# Changing a minibinder against an archaeal PIN domain protein

The target is a PIN domain-containing protein from Archaea.

Target sequence: MDKAIIVDTDIASAFAKIERLNLLLCLFSNHSIYITPRIFEELSVSLDYGYTFPLDVFESFDIVYPSEGENKLYKEMLVGNKSLGKGELEAISICKNRGYMFSSMDFVALQFAVSMNIDVLDLQSILRALWRSGIKSKDEVKMIIREIEDKDNTSIGDSHSIVE

Starting binder sequence: QILNRLARSFYKGLKKQAKDLPKEKIPIDYYKKDVYIFLRQFAKNGDAELVSEIRELLKNIDDKDEEEFKKLLNKLIDVVERYLKR

Co-folded model of the target and the binder:
């Protein structure tokens, strides 16, 4: 079993909203995929508004709980970092301590994780890996990009380079 | 059904918490908060029997130490397990 991956709220929700969480499970079949308690809490807010996609996430990924030392690091980072959310910092504290990979769409969170010597997986890398691994064709990845942009109401920069 | 999906997720989370507690000293406040998050979702989705049993078990949860909380987790597991078997 390769090292675990903690997926941030934005990655989990993006794939859940387009009903393609199975692609993450397939791509990372040799890894454990986790969310954290604060990421779970962030996703559960959508349940309050009647959305059901968080249930797909909860069914797909286990929750990893921080240790006492990881929680201490998380709380220290909360005081010192005003630009990142609780889910991101909690995930980064666990990834730092355990050598887990951190996956997010948030450029600031990814830069902070890299500065902590954490291996990161951004959305573009995941999408590129889907066609490079043969799970999806290049054309299918183009369709997935459009689905994410539509359902997540976002734009994926330089999307043409993903399928080059 | 939404309630069954929530109950399965809650059950899985409780089992993992109970497994991890004997091996690590972890912040009990995380576990308490997660239990309340699930209870809120159960209450909003209308299963009064399950909610009533969980609320009764959560009485004085803020006064519980680590050993008492571990016993609470086992009781919560039993409640949710019975629900899932119905």
């Amino acid at each position: 079993m390769d090292k675990a991956i903690i997926v941030d709220t934005d990655i989990a929700s993006a794939f859940a909203k387009i009903e393609r969480l199975n692609l993450l499970l397939c791509l990372f079949s040799n890894h454990s995929i986790y969310i954290t308690p604060r990421i779970f809490e962030e996703l559960s807010v959508s349940l309050d508004y009647g959305y059901t996609f968080p249930l797909d996430v909860f069914e797909s990924f286990d929750i990893v709980y921080p240790s006492e030392g990881e929680n201490k690091l998380y709380k220290e980072m909360l005081v010192g970092n005003k630009s990142l959310g609780k889910g991101e910092l909690e995930a980064i504290s666990i990834c730092k301590n355990r050598g887990y990979m951190f996956s997010s769409m948030d450029f600031v969170a990814l830069q902070f994780a890299v500065s902590m010597n954490i291996d990161v997986l951004d959305l573009q890398s995941i999408l590129r890996a889907l066609w490079r691994s043969g799970i999806k064709s290049k054309d299918e990845v183009k369709m997935i990009i459009r689905e994410i942009e539509d359902k997540d109401n976002t734009s994926i920069g330089d999307s043409h380079s993903i399928v080059e | 059904q939404i309630l069954n999906r929530l109950a399965r997720s809650f059950y899985k989370g409780l089992k993992k918490q109970a497994k991890d507690l004997p091996k690590e000293k972890i912040p009990i406040d995380y576990y308490k908060k997660d239990v309340y998050i699930f209870l809120r979702q159960f209450a909003k989705n209308g299963d009064a029997e399950l909610v009533s049993e969980i609320r009764e078990l959560l009485k004085n949860i803020d006064d519980k130490d680590e050993e008492e909380f571990k016993k609470l987790l086992n009781k919560l597991i039993d409640v949710v397990e019975r629900y899932l078997k119905r």

All structures here are computed, and so is every verdict on whether a change helps binding, harms it or leaves it alone.

Round 1. With the starting binder as the reference, the changes are R to I at position 5, K to S at 12 and D to L at 34. The variant ranks far lower. In the reference, these residues form salt bridges with the target: R5 with D56 and E59, K12 with D62, and D34 with R38. The replacements are all uncharged, which may explain why the model finds no reliable placement for the binder.

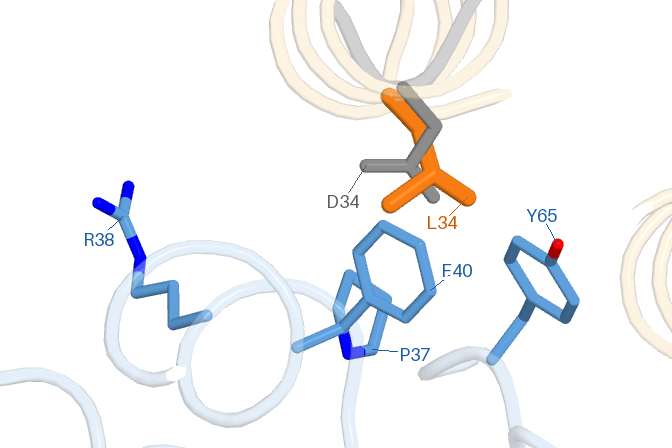
D to L at binder position 34, with the old side chain gray, the new one orange and target P37, R38, F40 and Y65 blue. The close-ups each come from a single predicted structure, whose polar contacts are dashed; the text goes by what most predictions agree on, which may be fewer bonds.

Round 2. Changing R to Y at position 5, Y to E at 30 and I to T at 37 makes the binder far less likely to bind, by the model. Its Y30 had rested against target P37, P66, N71 and E90, hydrogen bonding to the last two, while its I37 lay on F40 and E41. Glutamate gives up the ring and could repel target E90, but the new complex is too uncertain to check this.

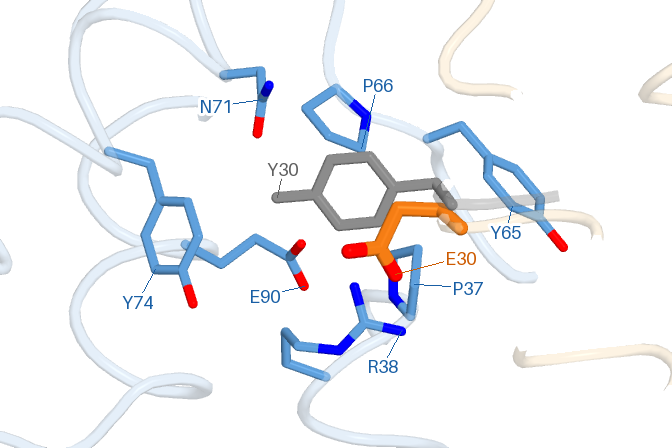
Y to E at position 30, with the variant laid onto the reference pose, near target P37, Y65, P66, N71 and E90.

Round 3. Next come K to M at position 12, Y to D at 30 and R to N at 40. The ranking falls far below the reference, again without a trustworthy pose. Binder K12 and R40 can no longer pair with target D62 and D48, and a short acid replaces the broad ring of Y30. Any of these could be responsible.

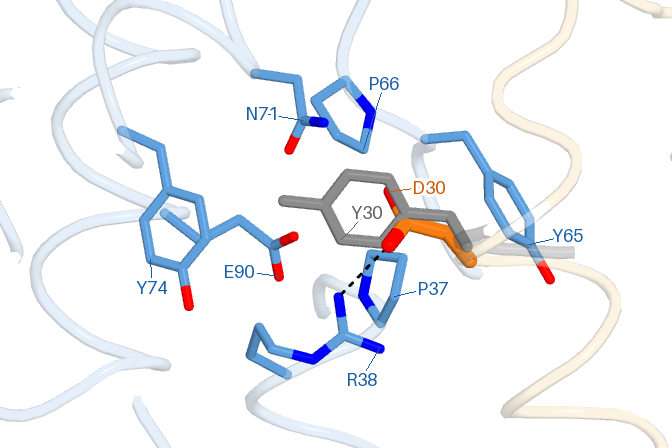
Y to D at position 30, near target P37, Y65, P66, N71 and E90.

Round 4. A variant with S to T at position 9, K to L at 33 and F to Y at 38 ranks higher and becomes the reference. Binder T9 packs against target F58, which serine only grazed. Binder K33 had paired with target E41 but also sat near the positive R38; leucine drops both interactions and leans on P37. Binder Y38 keeps the old contact with target F40. Closer packing and less repulsion are plausible reasons for the shared gain.

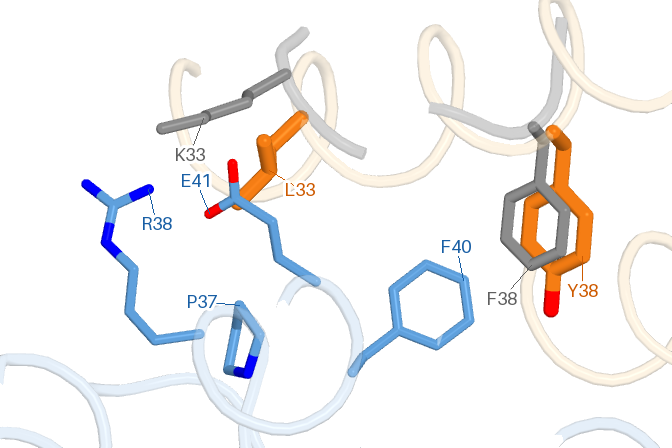
K to L at position 33 and F to Y at 38, beside target P37, R38, F40 and E41.

Round 5. With I to V at position 26, D to T at 34 and K to R at 44, the binder is more likely to bind, by the model, and all three are carried forward. In the binder's loop, V26 still touches target Y65. Binder T34 preserves the hydrogen bond to Y65 and the packing on Y65 and F40, and adds P37. Binder R44 forms a salt bridge with target D48, which lysine scarcely reached. Either addition could account for the improvement.

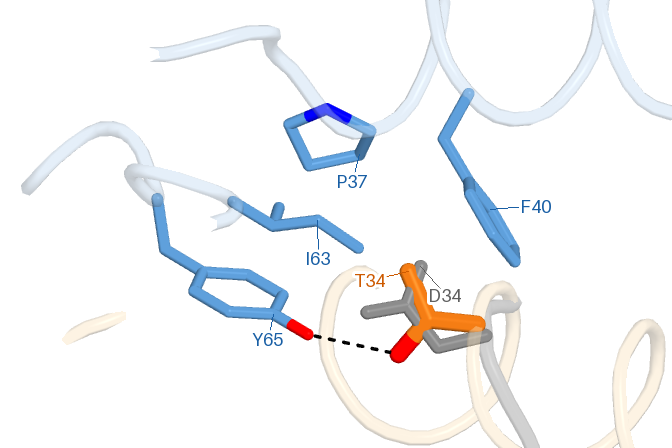
D to T at position 34, among target P37, F40, I63 and Y65.

Round 6. A single change, R to N at position 5, ranks far lower. Asparagine still touches target L55 but loses the salt bridges to D56 and E59, and some contacts elsewhere slip too. Because nothing else is changed, this is good evidence that the arginine matters, probably through a long side chain that lies across L55 and delivers positive charge to the acids.

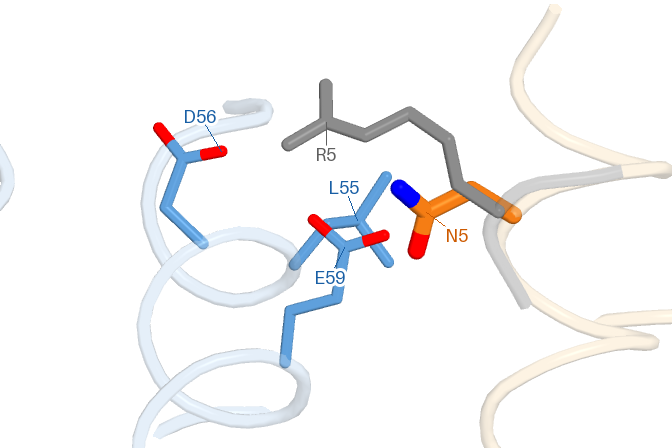
R to N at position 5, beside target L55, D56 and E59.

Round 7. Changing K to R at position 16 leaves the ranking about level, so the reference stays. Arginine keeps the salt bridge with target D62 and adds some packing against it. Either positive side chain seems to serve.

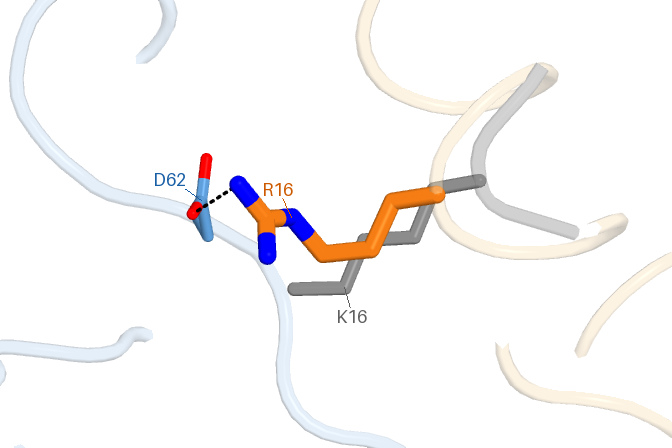
K to R at position 16, next to target D62.

Round 8. The model rates K to E at position 25, Y to F at 30 and Q to I at 41, taken together, as far less likely to bind. Binder E25 keeps its backbone hydrogen bond to target E68 but stops packing on it, and brings a like charge nearby. Without a hydroxyl, binder F30 loses the hydrogen bond to target N71, and its contacts with Y65 and E90 also go. Binder I41 touches target S44 and L47 but gives up the hydrogen bond to D48. The blame cannot be divided.

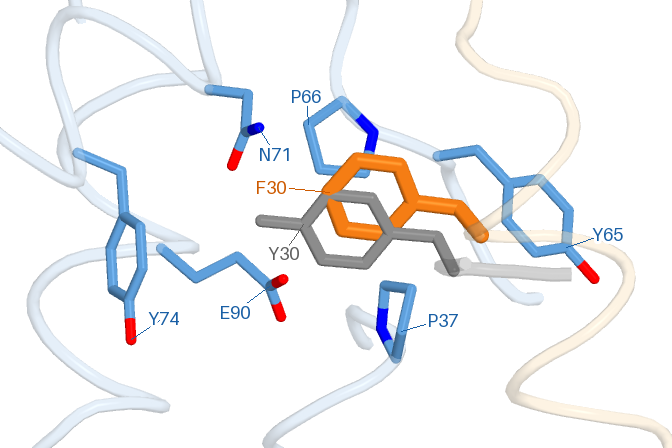
Y to F at position 30, among target P37, Y65, P66, N71 and E90.

Round 9. Reverting T to S at position 9 makes little difference to the ranking, and threonine is retained. Serine lacks threonine's methyl group, loses target E59 and only brushes F58. That packing appears dispensable here, which suggests that round 4's gain owes more to its other changes.

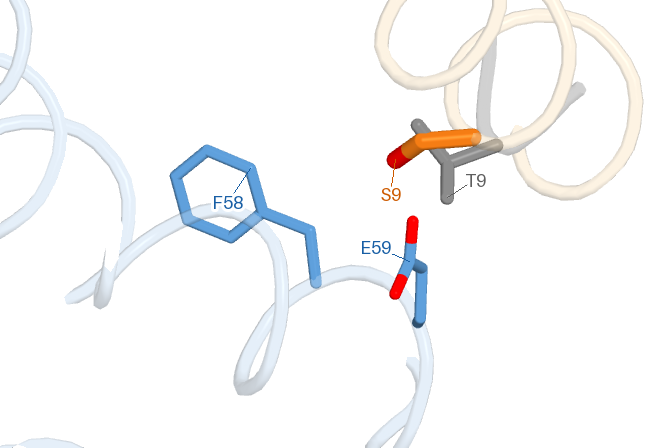
T to S at position 9, beside target F58 and E59.

Round 10. Combining R to Y at position 5, L to I at 6 and Q to Y at 41 ranks far lower, and the model cannot place the binder with confidence. Binder R5 and L6 had both covered target L55, while Q41 met L47 and D48. Given round 6, losing the arginine may be enough, so little is learned about the other two changes.

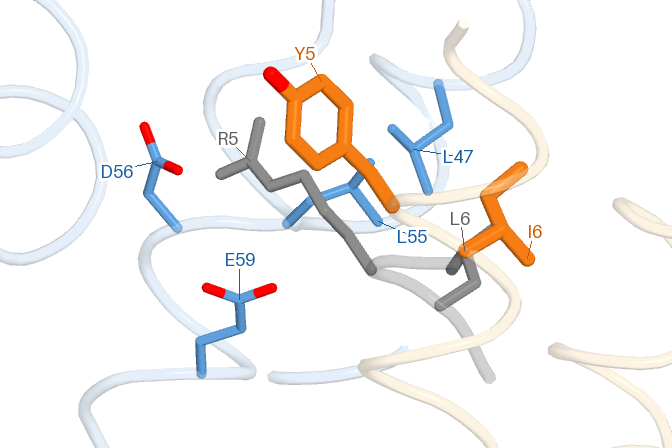
R to Y at position 5 and L to I at 6, near target L47, L55, D56 and E59.

Round 11. With E to Y at position 24, Y to V at 31 and T to Y at 34, the binder is about as likely to bind as before, by the model, and the reference stands. Binder Y24 only skims the target, and V31 loses the old contact with target Y65. Binder Y34 gives up target P37 and Y65, hydrogen bond included, but keeps F40 and reaches I63. The new packing may offset the losses, or the lost contacts may matter little.

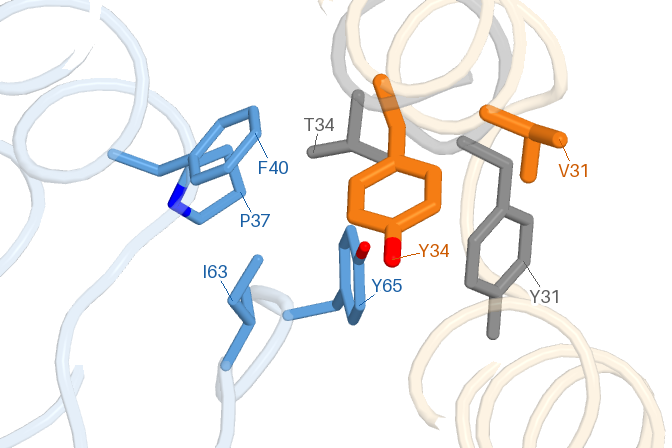
T to Y at position 34 and Y to V at 31, near target P37, F40, I63 and Y65.

Round 12. On its own, L to F at position 6 ranks lower. The ring keeps target L55 and also reaches L47, yet binder T9, K16 and K25 lose interactions with target E59, D62 and E68, respectively. Perhaps the extra bulk shifts how the binder sits. A new hydrophobic contact does not guarantee a better fit.

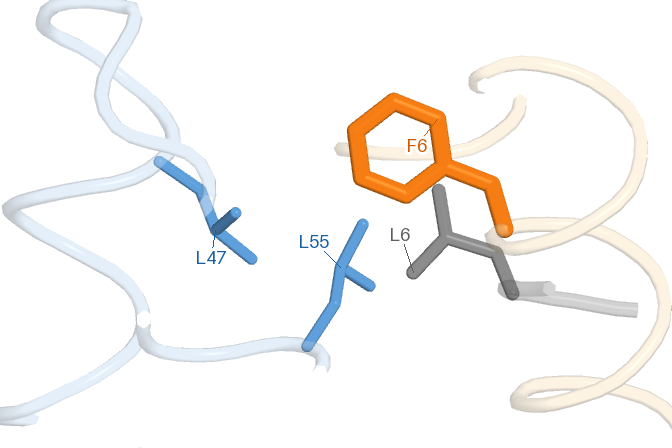
L to F at position 6, against target L47 and L55.

Round 13. After K to R at position 25, the ranking is essentially unchanged and lysine stays. The side chain stops packing on target E68, but the hydrogen bond to that residue survives. It runs from backbone to backbone, so it needs no particular side chain.

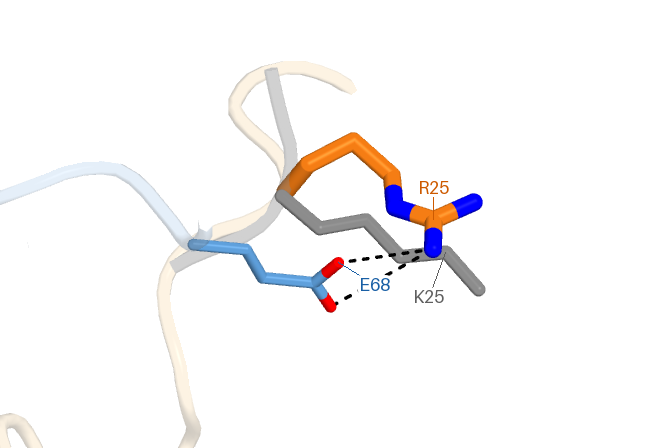
K to R at position 25, beside target E68.

Round 14. Changing R to E at position 5, L to Q at 6 and K to Q at 25 leaves the binder far less likely to bind, by the model. Binder Q6 still meets target L55, though with a more polar side chain, and Q25 retains the backbone bond to E68. Binder E5 has no lasting contact with the target. Putting an acid where arginine paired with target D56 and E59 is the likeliest cause, though it is not tested alone.

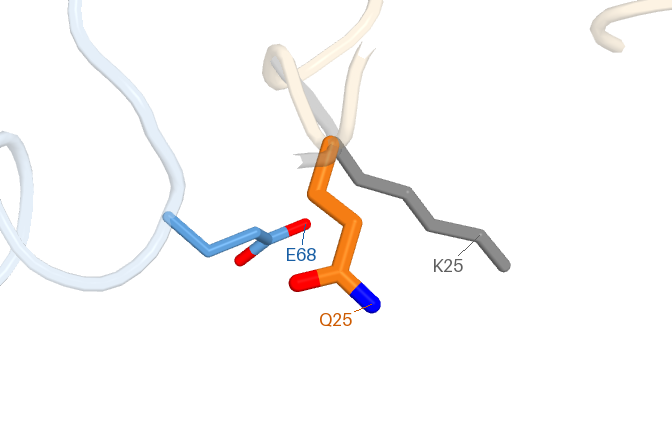
K to Q at position 25, beside target E68.

Round 15. The variant with K to W at position 25 ranks about the same as the reference and is not adopted. Tryptophan packs on target E68, but the backbone hydrogen bond disappears. Neither that bond nor a positive charge appears essential at this loop position.

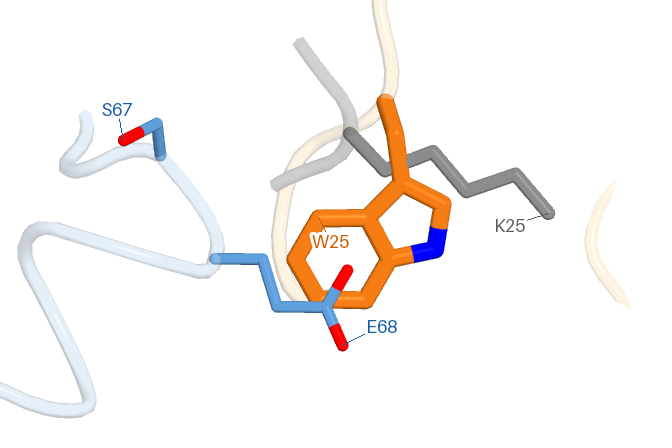
K to W at position 25, near target S67 and E68.

Round 16. Together, P to N at position 27, I to Y at 37 and Q to T at 41 rank far lower. Binder P27 had packed on target E68 and N71, which asparagine hardly reaches. Binder Y37 keeps target F40 and E41 and adds a hydrogen bond to E41. The short binder T41 loses the hydrogen bond to target D48 and only grazes S44 and L47. Thinner packing, and perhaps a floppier loop without proline, may outweigh the new bond.

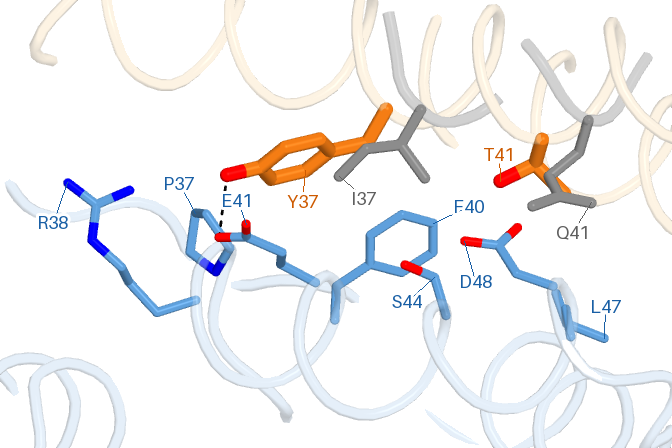
I to Y at position 37 and Q to T at 41, near target F40, E41, S44, L47 and D48.

Round 17. Changing only Q to M at position 41 ranks higher, and this variant becomes the reference. Methionine gives up the hydrogen bond to target D48, keeps L47 and gains F40, S44 and F58. Its long, flexible, nonpolar side chain seems to suit this largely hydrophobic patch. Isoleucine and threonine reached less of it, although they were tested only alongside other changes.

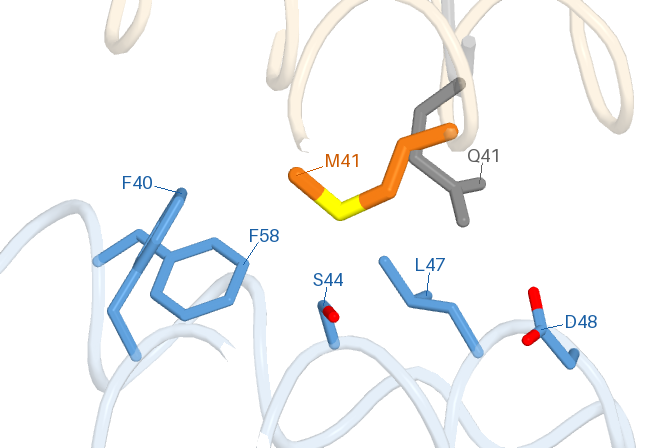
Q to M at position 41, among target F40, S44, L47, D48 and F58.

Round 18. A binder with K to G at position 12, L to V at 33 and R to F at 44 is less likely to bind, by the model, and the reference is kept. Binder G12 loses the salt bridge to target D62, and V33 falls short of target R38, which leucine touches in this reference. Binder F44 still lies against target D48 but cannot pair with its charge. The lost salt bridges are a reasonable explanation, though neither is isolated.

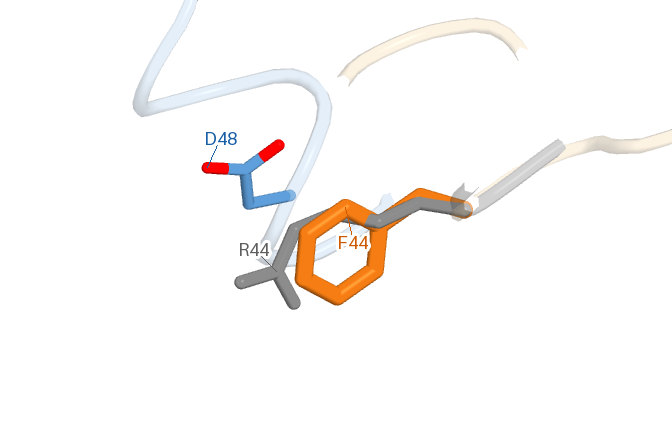
R to F at position 44, next to target D48.

The best design overall comes from round 17. It ranks far higher than the start, has a confidently predicted interface, and carries the new residues T9, V26, L33, T34, Y38, M41 and R44.

Final binder sequence: QILNRLARTFYKGLKKQAKDLPKEKVPIDYYKLTVYIYLRMFARNGDAELVSEIRELLKNIDDKDEEEFKKLLNKLIDVVERYLKR

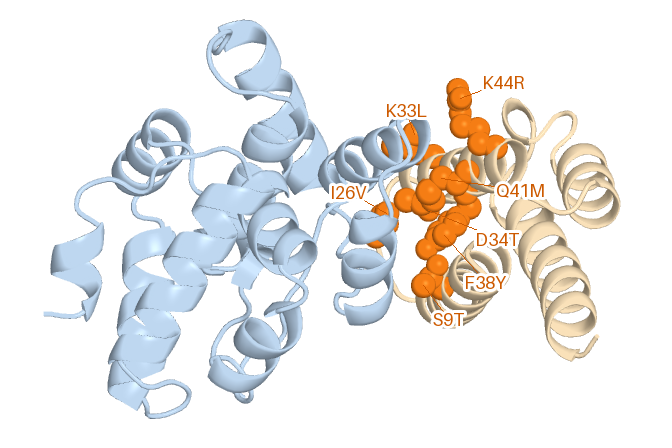
The whole final complex, with the target pale blue, the binder pale orange and side chains that differ from the start as orange spheres.

The predictions favor a binder that covers this target's hydrophobic patches and meets the neighboring acids with positive charge. The clearest evidence is for arginine at binder position 5, facing target D56 and E59, and methionine at 41, packing on F40, L47 and F58. Leucine is preferred to phenylalanine at binder position 6, beside target L55.

Support is weaker where changes came in groups. There the predictions favor keeping binder K12 for target D62, R40 and R44 for D48, and Y30, with its ring on P37 and P66 and its hydroxyl near N71 and E90. Binder P27, L33, T34, I37 and Y38 supply further packing. Binder positions 9, 16 and 25 allow some latitude: serine or threonine at 9, lysine or arginine at 16, and lysine, arginine or tryptophan at 25.

The predictions argue most firmly against replacing binder R5 or adding aromatic bulk at position 6. More tentatively, they discourage acids at 30, a short polar side chain at 41, and removing the positive charges that face target D48 and D62.